The target is Trafficking protein particle complex subunit 2-like protein from Ascaridoidea.

Target sequence: MAICIALIGRDSSPLFVSVYERELHREFDIHMFLYCSLDIVDEKVDGANRSQELYLGPLIADQKFKSFGYVTNTNVKMVLIAEVGNSTLKDQDVRLIFKRLHNAYYSALSNPFYVPGQVMKSRFLEEVAQEVFVR

Starting minibinder: SQELLEKLLKEIVESIFELLEIEFIRVNAKNKGDHKKASEEFMRVLMQLRKLRKQAKKELEKIFNN

This is the structural model for those sequences.
């Protein structure tokens, strides 16, 4: 079950961060897991044998959490965190979620009132996040 | 060595983990239950720390590599 979604801009600014409301009691641990996951994103992006695919796959896992990564051609980083154990999230499901998040990101970026580098106030991003959390 | 530098930087972040948790509590108290705003503010703190860690590593590599 997905419990956190984060989008980080190329200047390291947080563009969107959402933690599933029922998981707020672990929010600090989730933020620290996200912090560690971004190191693996950078490692995969900077690697010599890097795939041209935007989806990075699994990043890290421990006994509680597992993360998946995605990076756009403009170096916007996306991380999905899920609970380990009774997870029904398959690799194909995660790929589809990132595709929806990428489309929602482009939609939010197209809003003429949006100022680049600021937190994204996007109904579409919120809807994608809430749909992923309840599944 | 590069491996020692990476290890030291990682250990510095781990050693301030308790301070980061105190900061998380402070940010949430400051925002008085506006959880979304608190989460965004704390994430900015973490991203700034990550940026500083990377810059420090880059500068130290310059010194060691001449």
């Amino acid at each position: 079950m997905a419990i956190c979604i984060a989008l980080i801009g190329r200047d390291s600014s947080p563009l969107f961060v959402s933690v599933y409301e029922r998981e707020l009691h672990r929010e600090f641990d989730i933020h620290m897991f996200l912090y560690c996951s971004l190191d693996i994103v950078d490692e995969k992006v900077d690697g010599a044998n890097r795939s041209q695919e935007l989806y990075l796959g699994p990043l890290i896992a421990d006994q509680k959490f597992k993360s998946f990564g995605y990076v756009t051609n403009t170096n916007v980083k996306m991380v999905l965190i899920a609970e380990v154990g009774n997870s029904t999230l398959k690799d194909q499901d995660v790929r589809l979620i990132f595709k929806r998040l990428h489309n929602a990101y482009y939609s939010a970026l197209s809003n003429p009132f949006y100022v680049p580098g600021q937190v994204m106030k996007s109904r579409f991003l919120e809807e994608v996040a809430q749909e992923v959390f309840v599944r | 060595s590069q491996e020692l530098l990476e290890k030291l930087l990682k250990e510095i972040v781990e050693s301030i983990f308790e301070l980061l948790e105190i900061e998380f509590i402070r940010v949430n108290a400051k925002n008085k239950g506006d959880h979304k705003k608190a989460s965004e503010e704390f994430m900015r703190v973490l991203m700034q720390l990550r940026k500083l860690r990377k810059q420090a590593k880059k500068e130290l590599e310059k010194i060691f590599n001449n």

All structures and binding outcomes here are computer predictions, not measurements.

## Variant 1

Q: Binder E21, in the first helix, rests against target F28. What does E21G do?

A: It brings a large predicted gain and becomes the current lead. G21 only grazes F28, but binder F17 and L20 now reach target Y35, and binder F42 reaches target M32. Removing a charged side chain may let these hydrophobic surfaces settle together.

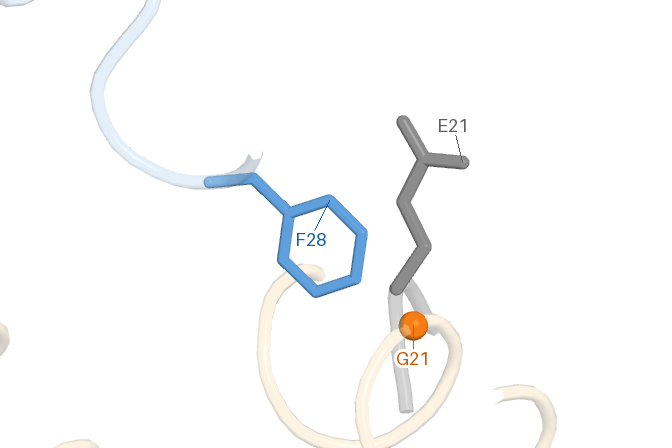
E21G beside target F28, with the old side chain gray, the new one orange and target residues blue. Here and below, any dashes link polar atoms that lie close in one sampled model; the text goes by what most predictions agree on, which may be fewer bonds.

## Variant 2

Q: In the second helix, binder F42 contacts target F28, H31 and M32. How does F42L fare?

A: Predicted affinity falls sharply. No reliable bound arrangement emerges, so contacts cannot explain it, though leucine may be too small to replace the ring.

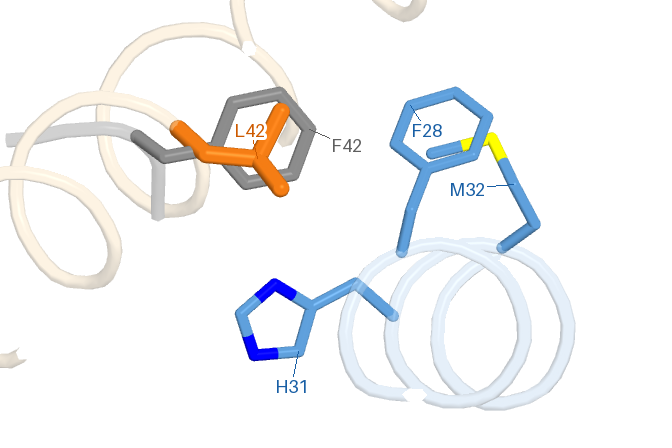
F42L with target F28, H31 and M32.

## Variant 3

Q: Binder F24 lies against target E27 and F28. What if F24A accompanies F42L?

A: This variant scores far below the current lead. Neither new residue keeps a consistent hold on the target, probably leaving target F28 poorly covered.

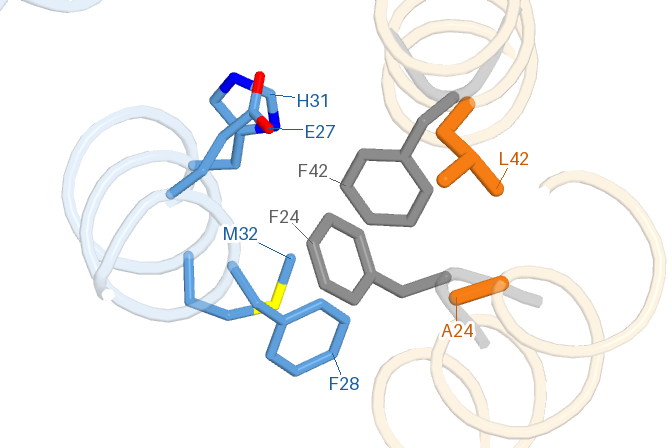
F24A and F42L with target E27, F28, H31 and M32.

## Variant 4

Q: What happens with F24M alone, replacing the ring that meets target E27 and F28?

A: The predicted loss is large. M24 keeps F28 but misses E27, and binder K36 loses its salt bridge to target E126. A flexible chain seems a poor substitute for a flat aromatic face.

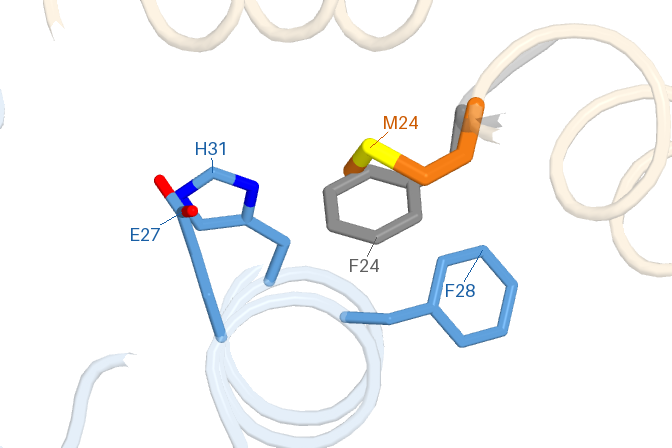
F24M with target E27, F28 and H31.

## Variant 5

Q: Binder E40 touches target V119, while binder R44 skims target P14. What comes of E40W with R44W?

A: Predicted binding is greatly reduced. W40 spreads across target P14 through V17 as well as V119, and W44 meets P14, but binder H35 loses its hydrogen bond to target E27. The bulky pair may shift the helix, though neither mutation can be singled out.

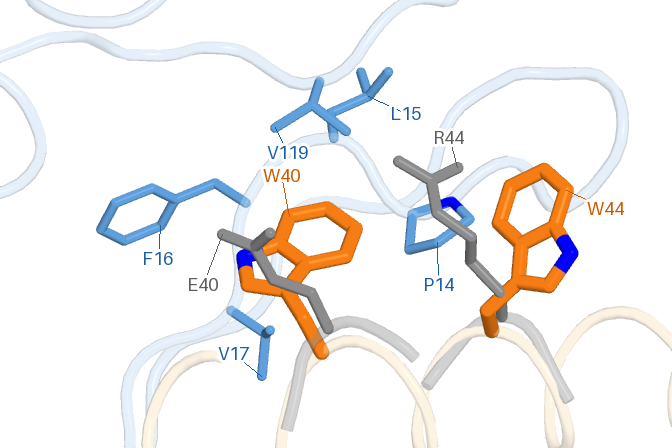
E40W and R44W with target P14, L15, F16, V17 and V119.

## Variant 6

Q: Binder L46 sits against target H31 and Y35. What is the effect of L46H?

A: Predicted affinity is much lower. H46 keeps both neighbors and hydrogen-bonds to H31, but binder F42 loses target M32. That bond probably cannot repay the cost of burying a polar ring.

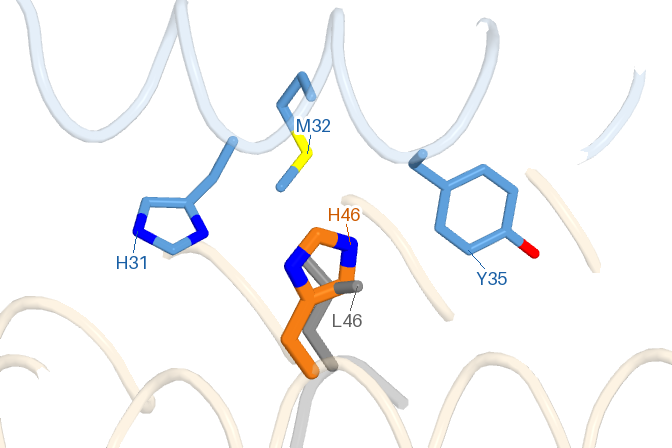
L46H with target H31, M32 and Y35.

## Variant 7

Q: Binder S39 hydrogen-bonds to target E27, and binder L46 meets target H31 and Y35. How does S39Q with L46M compare?

A: Predicted affinity rises, and both mutations join the current lead. Q39 reaches target V17, while M46 adds target L34 to its neighbors. Longer side chains may fill the space better, with the credit possibly shared.

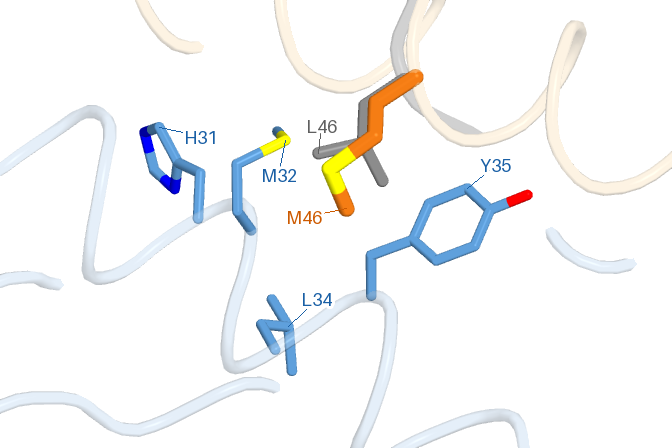
L46M with target H31, M32, L34 and Y35.

## Variant 8

Q: Binder H35 touches target L24 and hydrogen-bonds to target E27. What does H35R change?

A: The result is a predicted loss. R35 forms a salt bridge with E27 and a hydrogen bond to the L24 backbone, yet binder F17 leaves target M32, Y35 and C36. Accommodating arginine may tilt the binder off that patch.

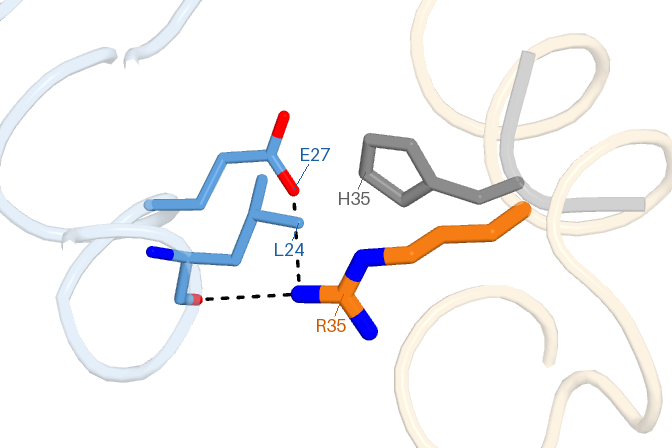
H35R with target L24 and E27.

## Variant 9

Q: Binder F42 spans target F28, H31 and M32, and binder R44 brushes target P14. Where does F42V with R44K land?

A: It scores far below the current lead. K44 contacts P14, but V42 retains only H31. Given the F42L result, the missing ring is the likelier cause.

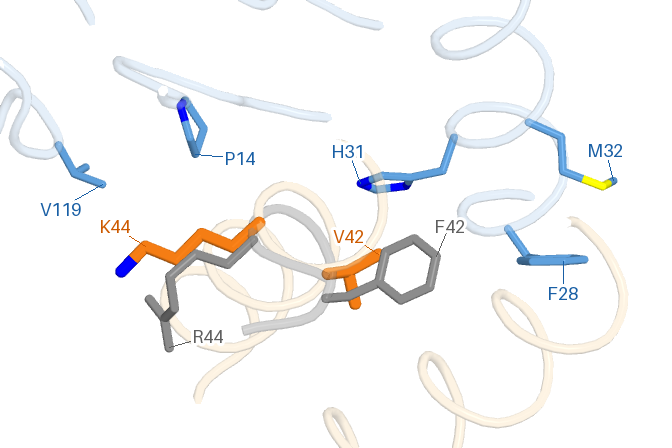
F42V and R44K with target P14, F28, H31, M32 and V119.

## Variant 10

Q: How does H35K do in place of the histidine beside target L24 and E27?

A: Predicted binding is reduced. K35 makes a salt bridge with E27 but gives up L24. As with arginine, a long charged chain seems to fit less well than the compact ring.

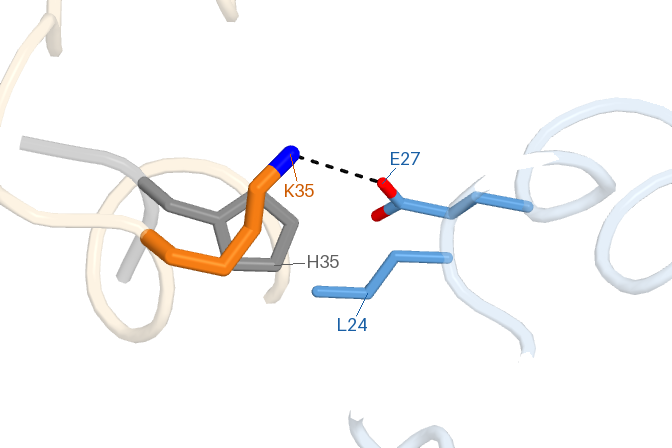
H35K with target L24 and E27.

## Variant 11

Q: Binder V27 has no lasting target contact, and binder R53 forms a salt bridge with target D39. What follows from V27I with R53F?

A: Predicted binding is improved, so both mutations enter the current lead. I27 stays clear of the target, and F53 trades the salt bridge for a light touch on target Y35. These contacts do not explain the gain or show which mutation drives it.

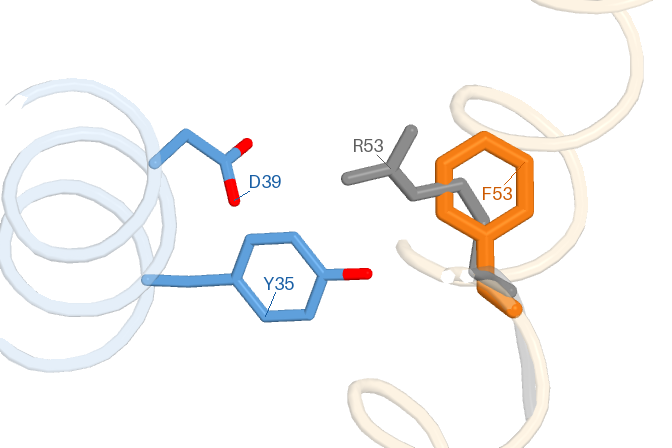
R53F with target Y35 and D39.

## Variant 12

Q: Binder Q39 now hydrogen-bonds to the backbone of target V17, and binder K51 grazes target D11. What about Q39Y with K51Y?

A: Predicted affinity drops steeply, and no dependable complex is modelled. Tyrosine might crowd position 39, but there are no contacts to test that idea, and K51Y could contribute.

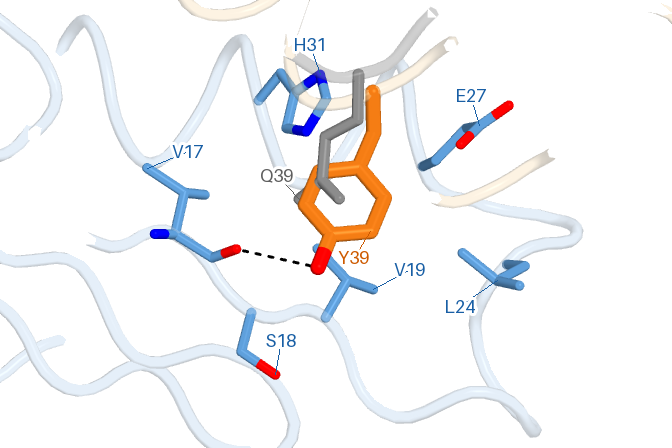
Q39Y with target V17, S18, V19, L24, E27 and H31.

## Variant 13

Q: Binder H35 still meets target L24 and E27. How does H35R behave in the updated lead?

A: This time the predicted loss is large. R35 again bonds to both, and binder F17 again loses target M32, Y35 and C36. The new polar contacts apparently cannot offset that lost packing.

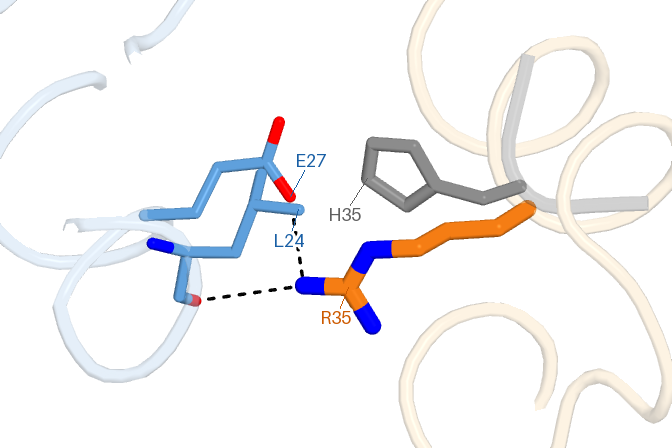
H35R with target L24 and E27.

## Variant 14

Q: Binder L20 contacts target F28 and M32, while binder E40 touches target V119 and forms a salt bridge with target K121. What do L20K and E40M do together?

A: Predicted affinity is far lower. M40 gains target P14, F16 and V17 but forfeits the salt bridge, while K20 and binder F17 come away from their partners. Charge on a hydrophobic patch and the broken bridge are both plausible causes.

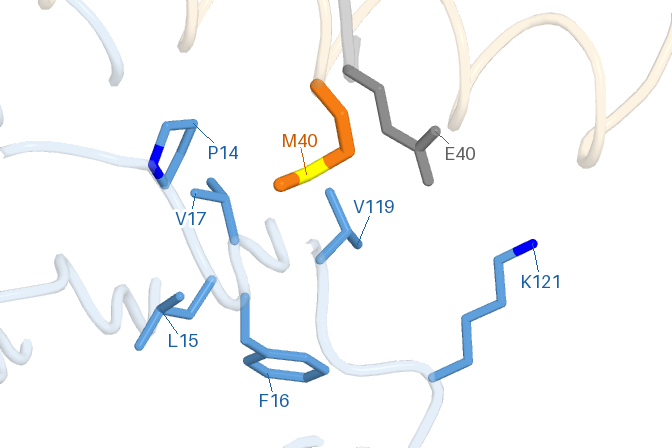
E40M with target P14, L15, F16, V17, V119 and K121.

## Variant 15

Q: Binder F17 covers target M32, Y35 and C36, and binder L20 meets target F28 and M32. How does F17Y with L20F turn out?

A: It scores below the current lead. F20 adds target Y35, but Y17 loses C36. The added hydroxyl or the extra bulk may disturb a close fit.

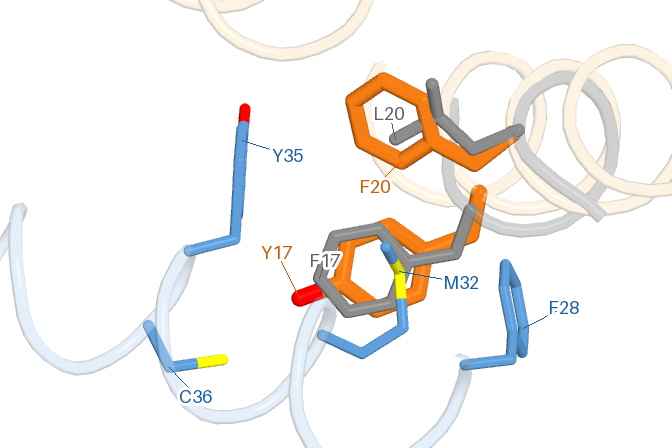
F17Y and L20F with target F28, M32, Y35 and C36.

## Variant 16

Q: Binder F24 still lies on target E27 and F28. What does F24W bring?

A: Predicted binding is essentially unchanged, and the current lead keeps F24. W24 holds both contacts and adds target H31. Taken with the alanine and methionine results, this suggests that an aromatic face matters more than extra size.

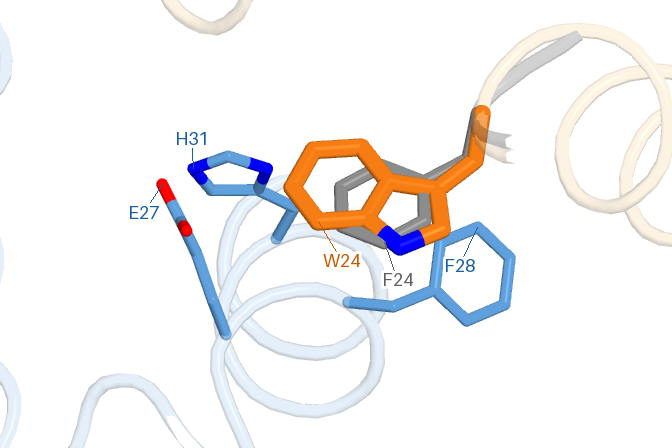
F24W with target E27, F28 and H31.

## What the predictions favor

The best design carries E21G, V27I, S39Q, L46M and R53F, and its predicted affinity is far higher than at the start.

Final sequence: SQELLEKLLKEIVESIFELLGIEFIRINAKNKGDHKKAQEEFMRVMMQLRKLFKQAKKELEKIFNN

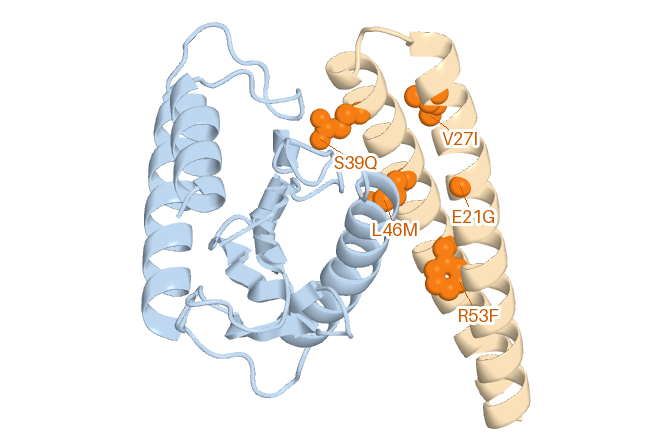
The final complex, with the target pale blue, the binder pale orange and side chains that differ from the start as orange spheres.

The predictions favor hydrophobic coverage of the target helix bearing F28, H31, M32 and Y35. On the binder, that means phenylalanine at 17 and 42, leucine at 20, an aromatic ring at 24 and a nonpolar chain such as methionine at 46, with glycine at 21 apparently making room. Binder M43 and M47, never varied, extend the packing toward target P14 and L38.

Polar contacts surround this core. Binder H35 suits target L24 and E27, Q39 meets the backbone of target V17, and E40 pairs with target K121. The untested binder residues R50 and K54 face target D42, with R50 also reaching target D39, and binder K36 pairs with target E126.

The predictions disfavor replacing the rings at binder positions 24 and 42 with smaller aliphatic chains, putting histidine at 46, or placing long positive chains at 35. Paired mutations also caution, less firmly, against charge at 20, tyrosine at 39 and large hydrophobic residues at 40. Extra contacts at one position are best weighed against the packing lost elsewhere.